Researcher: This site sets an awkward chemical problem. Much of it is oily or aromatic, which rewards close packing, but charged groups sit among the greasy ones, and any left without a partner carries a cost. The target is a lipocalin-like domain-containing protein from Cyclobacteriaceae, and the binder is a nanobody. I number both chains sequentially as shown.

Target sequence: MELLEGQFPLGVWTDLRYEQEALVLNRSEELKKNTMGYVFKANGTLIVRDLAGWCGTPPIITDDYSGKWRLQGNILKIERQYWGGSFIQQWEILEAGSQQATIKLIESESRN

Starting nanobody: EVQLVESGGGLVQAGGSLRLSCVASGITSGLVAMAWYRQPPGNERDWVATIVLLRLFYADSVKGRFTVSRDNAKNTLYLQMNSLEPEDTATYYCWDIQRDIWGQGTLVTVSS

The predicted pose of the binder on its target:
Amino acid sequence: MELLEGQFPLGVWTDLRYEQEALVLNRSEELKKNTMGYVFKANGTLIVRDLAGWCGTPPIITDDYSGKWRLQGNILKIERQYWGGSFIQQWEILEAGSQQATIKLIESESRN
Amino acid sequence: EVQLVESGGGLVQAGGSLRLSCVASGITSGLVAMAWYRQPPGNERDWVATIVLLRLFYADSVKGRFTVSRDNAKNTLYLQMNSLEPEDTATYYCWDIQRDIWGQGTLVTVSS
Repeated sequence: MELLEGQFPLGVWTDLRYEQEALVLNRSEELKKNTMGYVFKANGTLIVRDLAGWCGTPPIITDDYSGKWRLQGNILKIERQYWGGSFIQQWEILEAGSQQATIKLIESESRN
Repeated sequence: EVQLVESGGGLVQAGGSLRLSCVASGITSGLVAMAWYRQPPGNERDWVATIVLLRLFYADSVKGRFTVSRDNAKNTLYLQMNSLEPEDTATYYCWDIQRDIWGQGTLVTVSS
């Protein structure tokens, strides 16, 4: 499916929150410091700002990890790295606007 | 003002079980990234478990005995502790990672 600029998931999405069991993301101009977020690029790659791990005390530390994505119907498939390895995740798109999207997060198997 | 309140601590015999709760108030956006820590008497605070979206991570010392879960409709984080040992005696704290907010703690004492 060909996506137009400004259509979910293209661009920067952050400020993740739950509304009941659905995850809501907001479009941003850039990733935010110490905040989880996603940059979906038109070439099928992505950057994820995620926790870099932990020690015993604050502050929170984030890092940027690479990944790939594809959209099949209303299912967004994501393969990405994190501090402990990699995993594949699927998002079911429930609603998608230019500034806000609502997805159902589906747990996928991860190894390593 | 966002606050986290732990409850469910108490005195329990070795081999027993407890379920801790951490209720978040003053938020409308659910709990995206949360952790449990514990501070044994006279020691530093140790990491116990973390939940980020659907990903679960456990310290080796509790893996297989403790289970973290989340109910975003109630803004509540749970820690189910089974097969408790005296070494599990500690004050248990929940932590909202993105907001960098800690609860006041709940004391768990495991007697032999």

What does the starting interface look like?

Modeller: Everything here, structures and outcomes alike, is computed; nothing has been measured. In the model, the binder's CDR2 does much of the work. Its L53 sits among the target's L16, Y18, L23, M36 and L105, L54 packs against L105, and F57 lies against W54, Y82 and W83. R55 forms a salt bridge with the target's D50, though R80, of like charge, is close by. In CDR3, W95 meets P58 and I97 meets L51 and I60. In CDR1, S29 makes a backbone-to-backbone hydrogen bond with Y18.

Researcher: Take V52Y, L54V and I97N together, two changes in CDR2 and one in CDR3. How do they change predicted affinity for the target?

Modeller: They probably lower it, so the best design so far is still the starting one. V52 packed on the target's M36, L54 on L105, and I97 on L51 and I60. The variant has no dependable model to show what replaces those contacts. Polar N97 may suit an oily patch poorly, but three changes at once can't be separated.

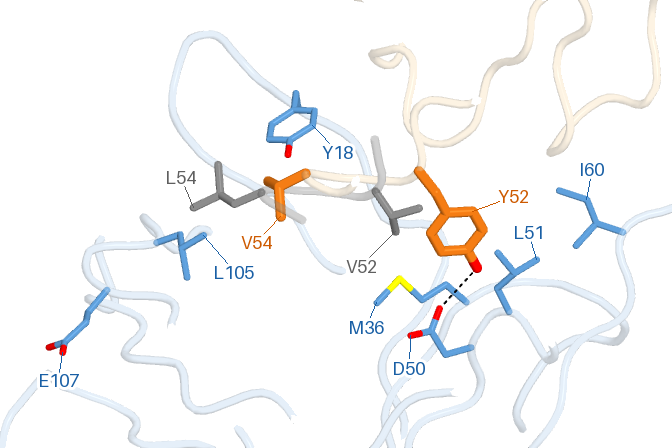
V52Y and L54V near the target's Y18, M36, L51 and L105, with the old side chain in gray, the new one in orange and the target's residues in blue. These views use one predicted model apiece and draw its polar contacts as dashes; only those that persist from model to model count as bonds in the text.

Researcher: Does the design with G30F, R55K and F57R confer improved recognition of the target, as predicted?

Modeller: No, predicted recognition worsens, and the starting design stays in place. G30, in CDR1, only brushed Y18. R55 held D50 and packed on F87, while F57 lay against W54, Y82 and W83. The new contacts can't be modelled reliably. R57 puts a charge where an aromatic ring met other rings, which may be costly, but the blame can't be assigned to any one change.

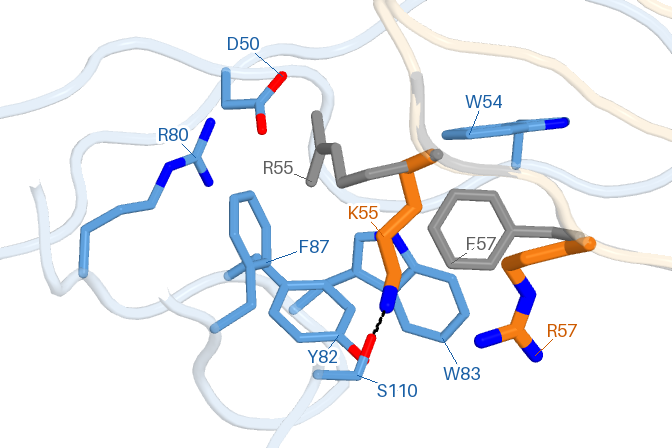
R55K and F57R beside the target's D50, W54, R80, Y82, W83 and F87.

Researcher: If it isn't too much trouble, is L31I in CDR1 likely to hurt the predicted interaction with the target?

Modeller: No, the interaction is predicted to stay about the same, so the change isn't carried forward. L31 touched the target's Y18 only lightly, and I31 does likewise. Around it, the backbone hydrogen bond to Y18 passes from S29 to G30, V32 stops packing on Y18, and Y37 loses its hydrogen bond to the backbone of C55. The swap itself is mild, one oily side chain for another of equal size, which may be why little changes.

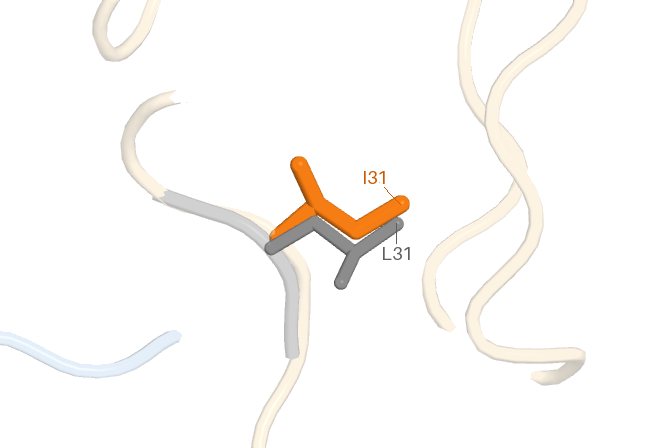
L31I in CDR1, with no target residue close enough to be drawn.

Researcher: I wonder if you could help me understand the effect of F57I, on its own, on how well the binder is predicted to recognise the target.

Modeller: Predicted recognition suffers, and the starting design remains the best so far. F57 packed on the target's W54, Y82 and W83; for I57 there is no trustworthy picture of the contacts. I57 is still oily but has no ring, so this aromatic cluster may favor an aromatic partner.

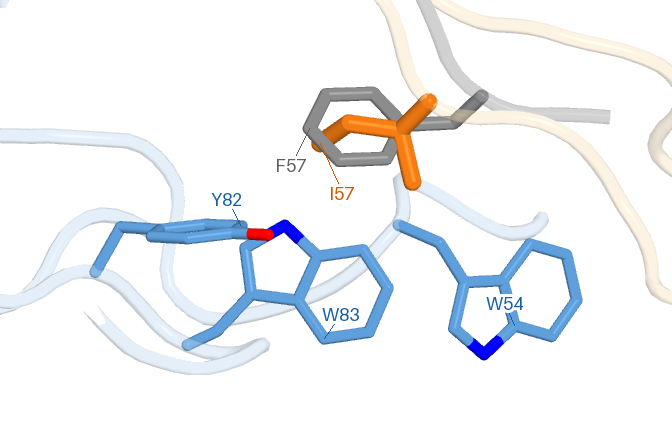
F57I facing the target's W54, Y82 and W83.

Researcher: I hope you don't mind my asking, but does R55M reduce the binder's predicted hold on the target?

Modeller: Yes, the predicted hold is reduced, and R55 stays. It made the salt bridge with D50 and packed on F87, despite the nearby R80. M55 gives no clear model, but it has no charge with which to answer D50, and that is the likely reason.

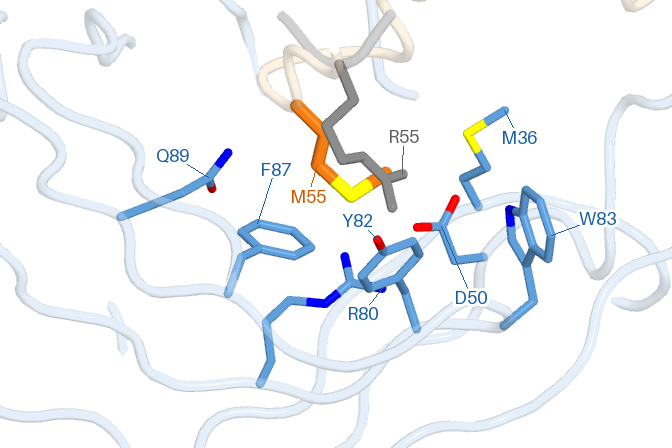
R55M near the target's D50, R80, Y82 and F87.

Researcher: How does L53M in CDR2 change predicted affinity for the target?

Modeller: It probably leaves it about unchanged, so L53 stays. L53 packed on L16, Y18, L23, M36 and L105, whereas M53 is modelled packing on L105 alone. The backbone hydrogen bond to Y18 also moves from S29 to G30. The shorter contact list would suggest a loss that the prediction doesn't show. Perhaps M53, still oily and of similar size, suits the pocket well enough.

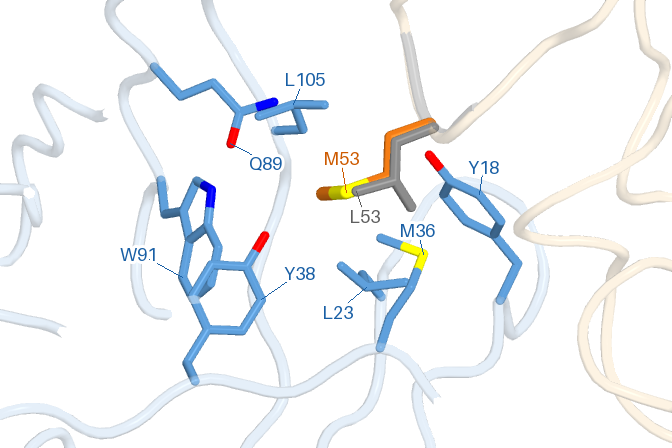
L53M near the target's Y18, L23, M36 and L105.

Researcher: Does pairing L56I in CDR2 with Q98R in CDR3 confer improved predicted recognition of the target?

Modeller: No, predicted recognition worsens, and neither change is kept. L56 had no steady contact with the target, and Q98 only grazed L16, T35 and M36. With the variant's contacts unresolved, nothing in the model explains the drop or says which change causes it.

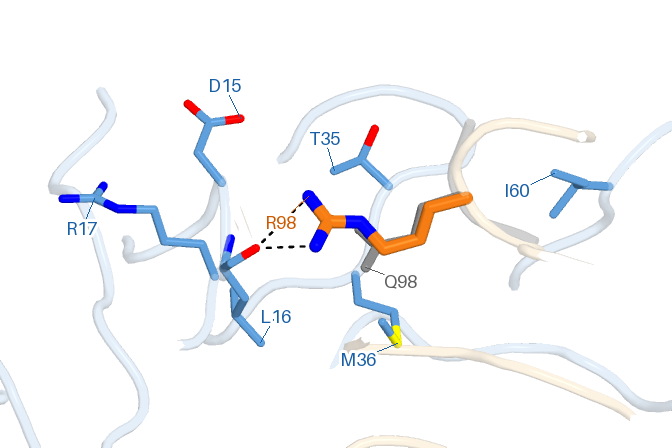
Q98R near the target's L16, R17, T35 and M36.

Researcher: If it isn't too much trouble, is L53G with D100F, a CDR2 change plus a CDR3 change, likely to hurt the predicted interaction?

Modeller: Yes, it likely hurts it, so the starting design stands. L53 filled the space between L16, Y18, L23, M36 and L105, while D100 merely skimmed P58. No firm contacts can be given for either replacement. G53 has no side chain with which to pack, a plausible cause, though F100 may contribute.

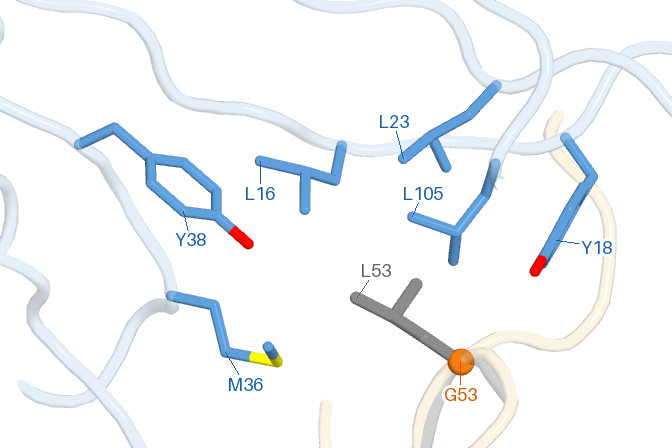
L53G laid onto the earlier design's pose, with the target's L16, Y18, L23, M36 and L105.

Researcher: I wonder if you could help me understand the effect of G30N plus R55S on predicted recognition.

Modeller: Predicted recognition suffers, and both original residues stay. G30 made slight contact with Y18; R55 had its salt bridge with D50 and its packing on F87. The variant's own contacts are uncertain. S55 is short and uncharged, so it can't replace that salt bridge, but N30 came with it and its share is unknown.

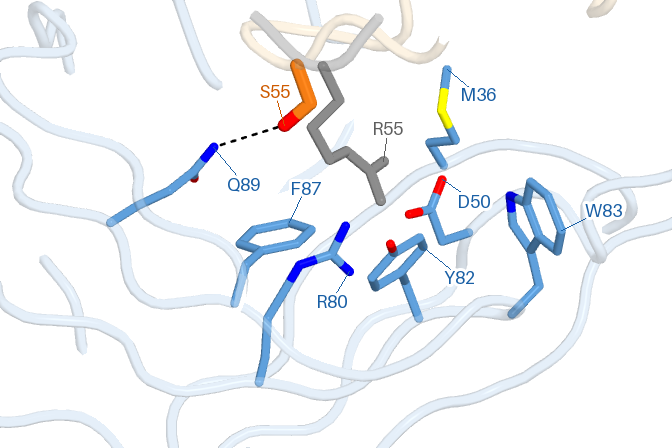
R55S near the target's D50, R80, Y82 and F87.

Researcher: I hope you don't mind my asking, but does L53Y alone reduce the binder's predicted hold on the target?

Modeller: Yes, the predicted hold is reduced, and L53 remains. It packed on L16, Y18, L23, M36 and L105; where Y53 would settle is unclear. Y is bulkier than L and carries a polar hydroxyl, so it may fit this oily pocket poorly.

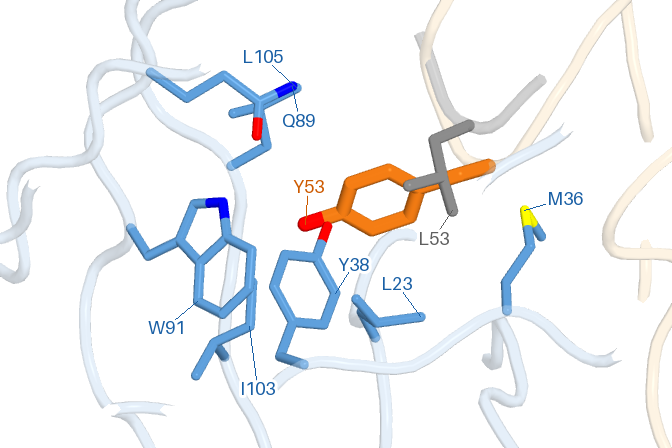
L53Y near the target's L23, M36, Y38 and L105.

Researcher: How does R55A, again a single change, alter predicted affinity?

Modeller: It probably lowers it, so the starting design is still the best so far. R55's salt bridge with D50 and packing on F87 are what is at stake, and the model of A55 is too unsure to show any substitute. A small, neutral side chain can't pair with D50, which probably accounts for the loss.

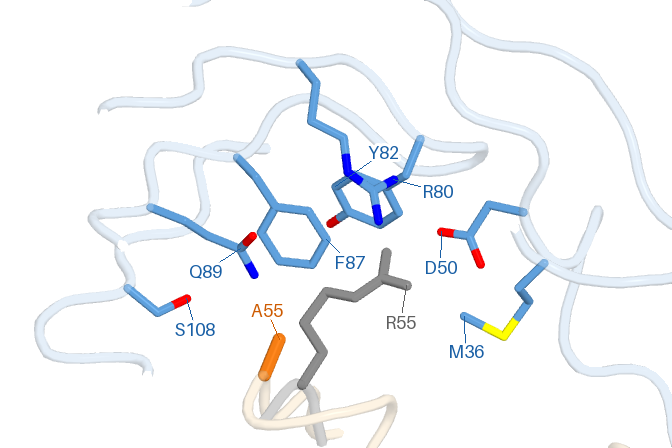
R55A near the target's D50, R80, Y82 and F87.

Researcher: Does Q98E in CDR3 confer improved recognition of the target, by the same predictions?

Modeller: Yes, predicted recognition improves, and the design with E98 becomes the best so far. Q98 only grazed L16, T35 and M36. E98 packs on T35, and its side chain hydrogen-bonds to the backbone of M36. V32 gains packing on M36 and the backbone bond to Y18 moves from S29 to G30, while Y37 loses its bond to the backbone of C55. The firmer contacts at position 98 are the likeliest reason.

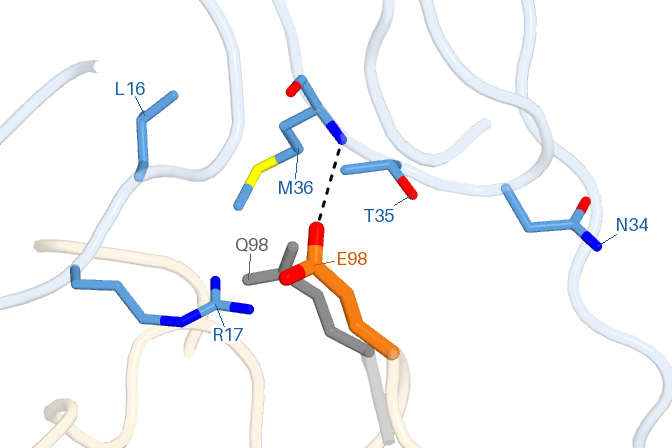
Q98E near the target's L16, N34, T35 and M36.

Researcher: Now keep E98 and add L53I, L54R and F57H, all in CDR2. If it isn't too much trouble, is that likely to hurt the predicted interaction?

Modeller: No, it should actually help, and all three changes join E98 in the best design so far. L53 packed on L16, Y18 and L23; I53 touches those and L105 only lightly. L54 packed on L105, and R54 does too, while its side chain adds a hydrogen bond to the backbone of L105. F57 lay against W54 and W83, and H57 keeps W83. The new bond from R54 may outweigh the thinner packing, but the three changes weren't separated.

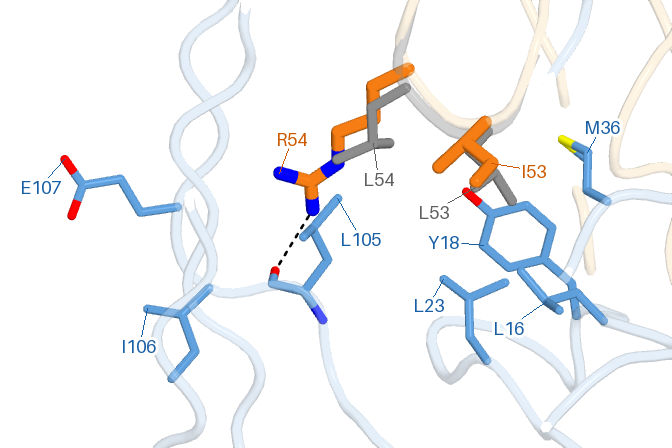
L53I and L54R near the target's L16, Y18, L23, M36 and L105.

Researcher: I wonder if you could help me understand what G30N with R55M does to predicted recognition in this new setting.

Modeller: Predicted recognition suffers badly, so neither change is carried forward. G30 lightly touched R17 and Y18, and N30 packs on R17. R55 paired with D50 and packed on F87; M55 keeps F87 but has no salt bridge. Losing that charge pairing is the likely cause, although N30's effect isn't isolated.

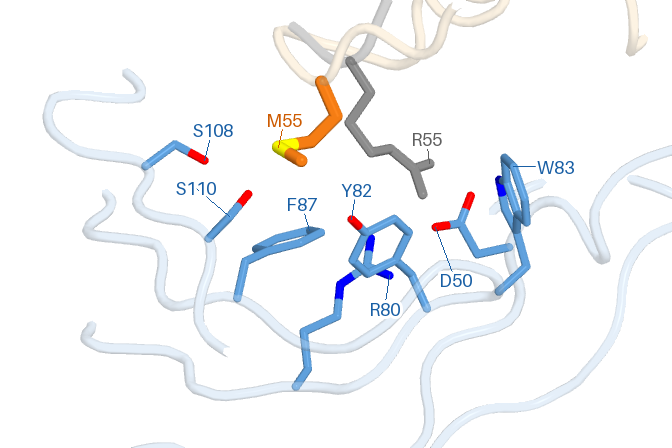
R55M near the target's D50, R80, Y82, W83 and F87.

Researcher: I hope you don't mind my asking, but do T28G, S29G and E98V together reduce the binder's predicted hold on the target?

Modeller: Yes, the predicted hold is reduced, and E98 stays. T28's faint touch on R17 disappears. S29 packed on R17; G29 instead makes a backbone hydrogen bond with Y18. E98 packed on T35 and bonded to the backbone of M36, whereas V98 has no steady contact. I53 gains packing on M36 as V32 loses it. V98 may be too small to reach what E98 reached, but the two glycines could also matter.

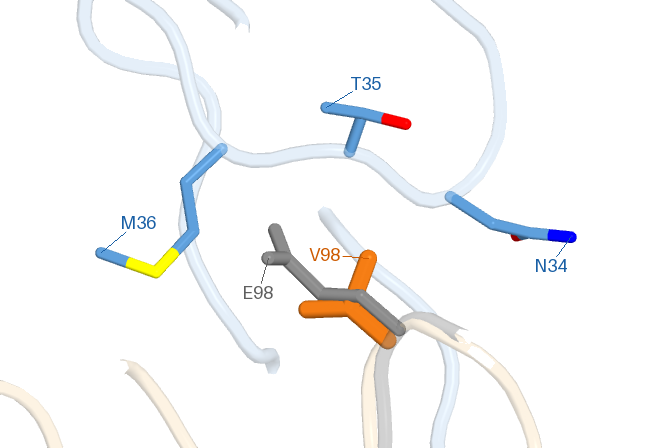
E98V near the target's N34, T35 and M36.

Researcher: How does L31F in CDR1, combined with E98F in CDR3, change predicted affinity?

Modeller: It probably raises it, and by a large margin, so both changes enter the best design so far. F31 touches Y18 as lightly as L31 did. E98 packed on T35 and bonded to the backbone of M36; F98 gives up that bond but packs on T35, M36 and L51. Nearby, T50 gains a side-chain hydrogen bond to the backbone of W54, and I53 packs on M36. Against that, V32 loses M36, Y37 loses P58, and R70 loses its hydrogen bond to Y18. F98's broad, oily ring may suit M36 and L51, though F31's share is unresolved.

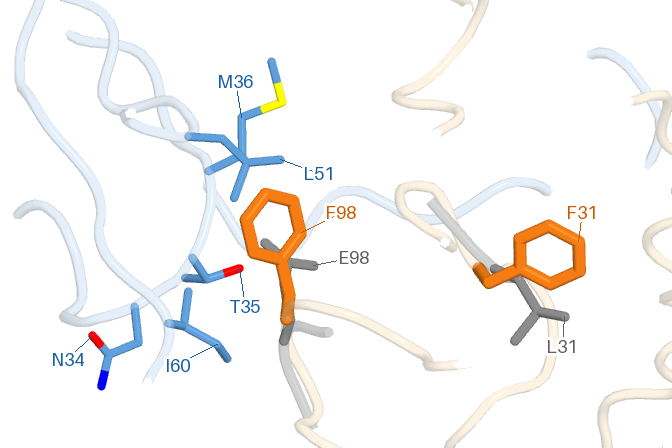
L31F and E98F, with the target's N34, T35, M36, L51 and I60.

Researcher: So which design finishes best, and how does it differ from the start?

Modeller: This last one, predicted to be far better than the start, with a confidently modelled interface. It carries L31F, L53I, L54R, F57H and Q98F.

Final nanobody: EVQLVESGGGLVQAGGSLRLSCVASGITSGFVAMAWYRQPPGNERDWVATIVIRRLHYADSVKGRFTVSRDNAKNTLYLQMNSLEPEDTATYYCWDIFRDIWGQGTLVTVSS

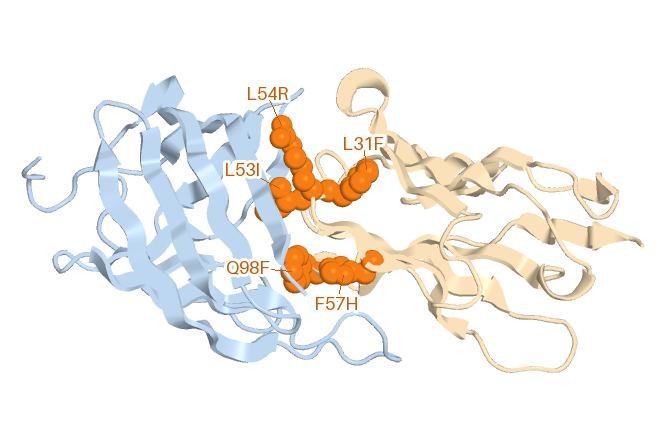
The whole final complex, with the target in pale blue, the binder in pale orange and the side chains that differ from the start as orange spheres.

Researcher: What, then, does this target want from a binder?

Modeller: The predictions favor keeping R at position 55, facing D50. M and A each did worse alone, and K, S and a second M did worse in company. Even K, which keeps the charge, came in a losing set, though F57R was there too.

Position 98 matters as well. E improves on Q by itself, and F, arriving with L31F, goes much further by packing on T35, M36 and L51. V and R appeared only in losing combinations, so the case against them is weaker.

At position 53, the predictions favor an oily side chain of moderate size. L and M come out level, I sits in a winning set, Y does worse alone, and G does worse alongside D100F. At 54, R can pack on L105 and bond to its backbone, but its benefit was never isolated. At 57, an aromatic ring looks the safer choice: I does worse alone, R falls in a losing set, and H belongs to a winning one.

Elsewhere, W95, I97 and W102 cover P58, I60 and L51 in the final model, and G30's backbone bonds to Y18. The things to avoid are giving up the charge that answers D50, crowding or emptying the pocket around position 53, and removing the ring at 57. Whether any of these designs really binds is still unknown.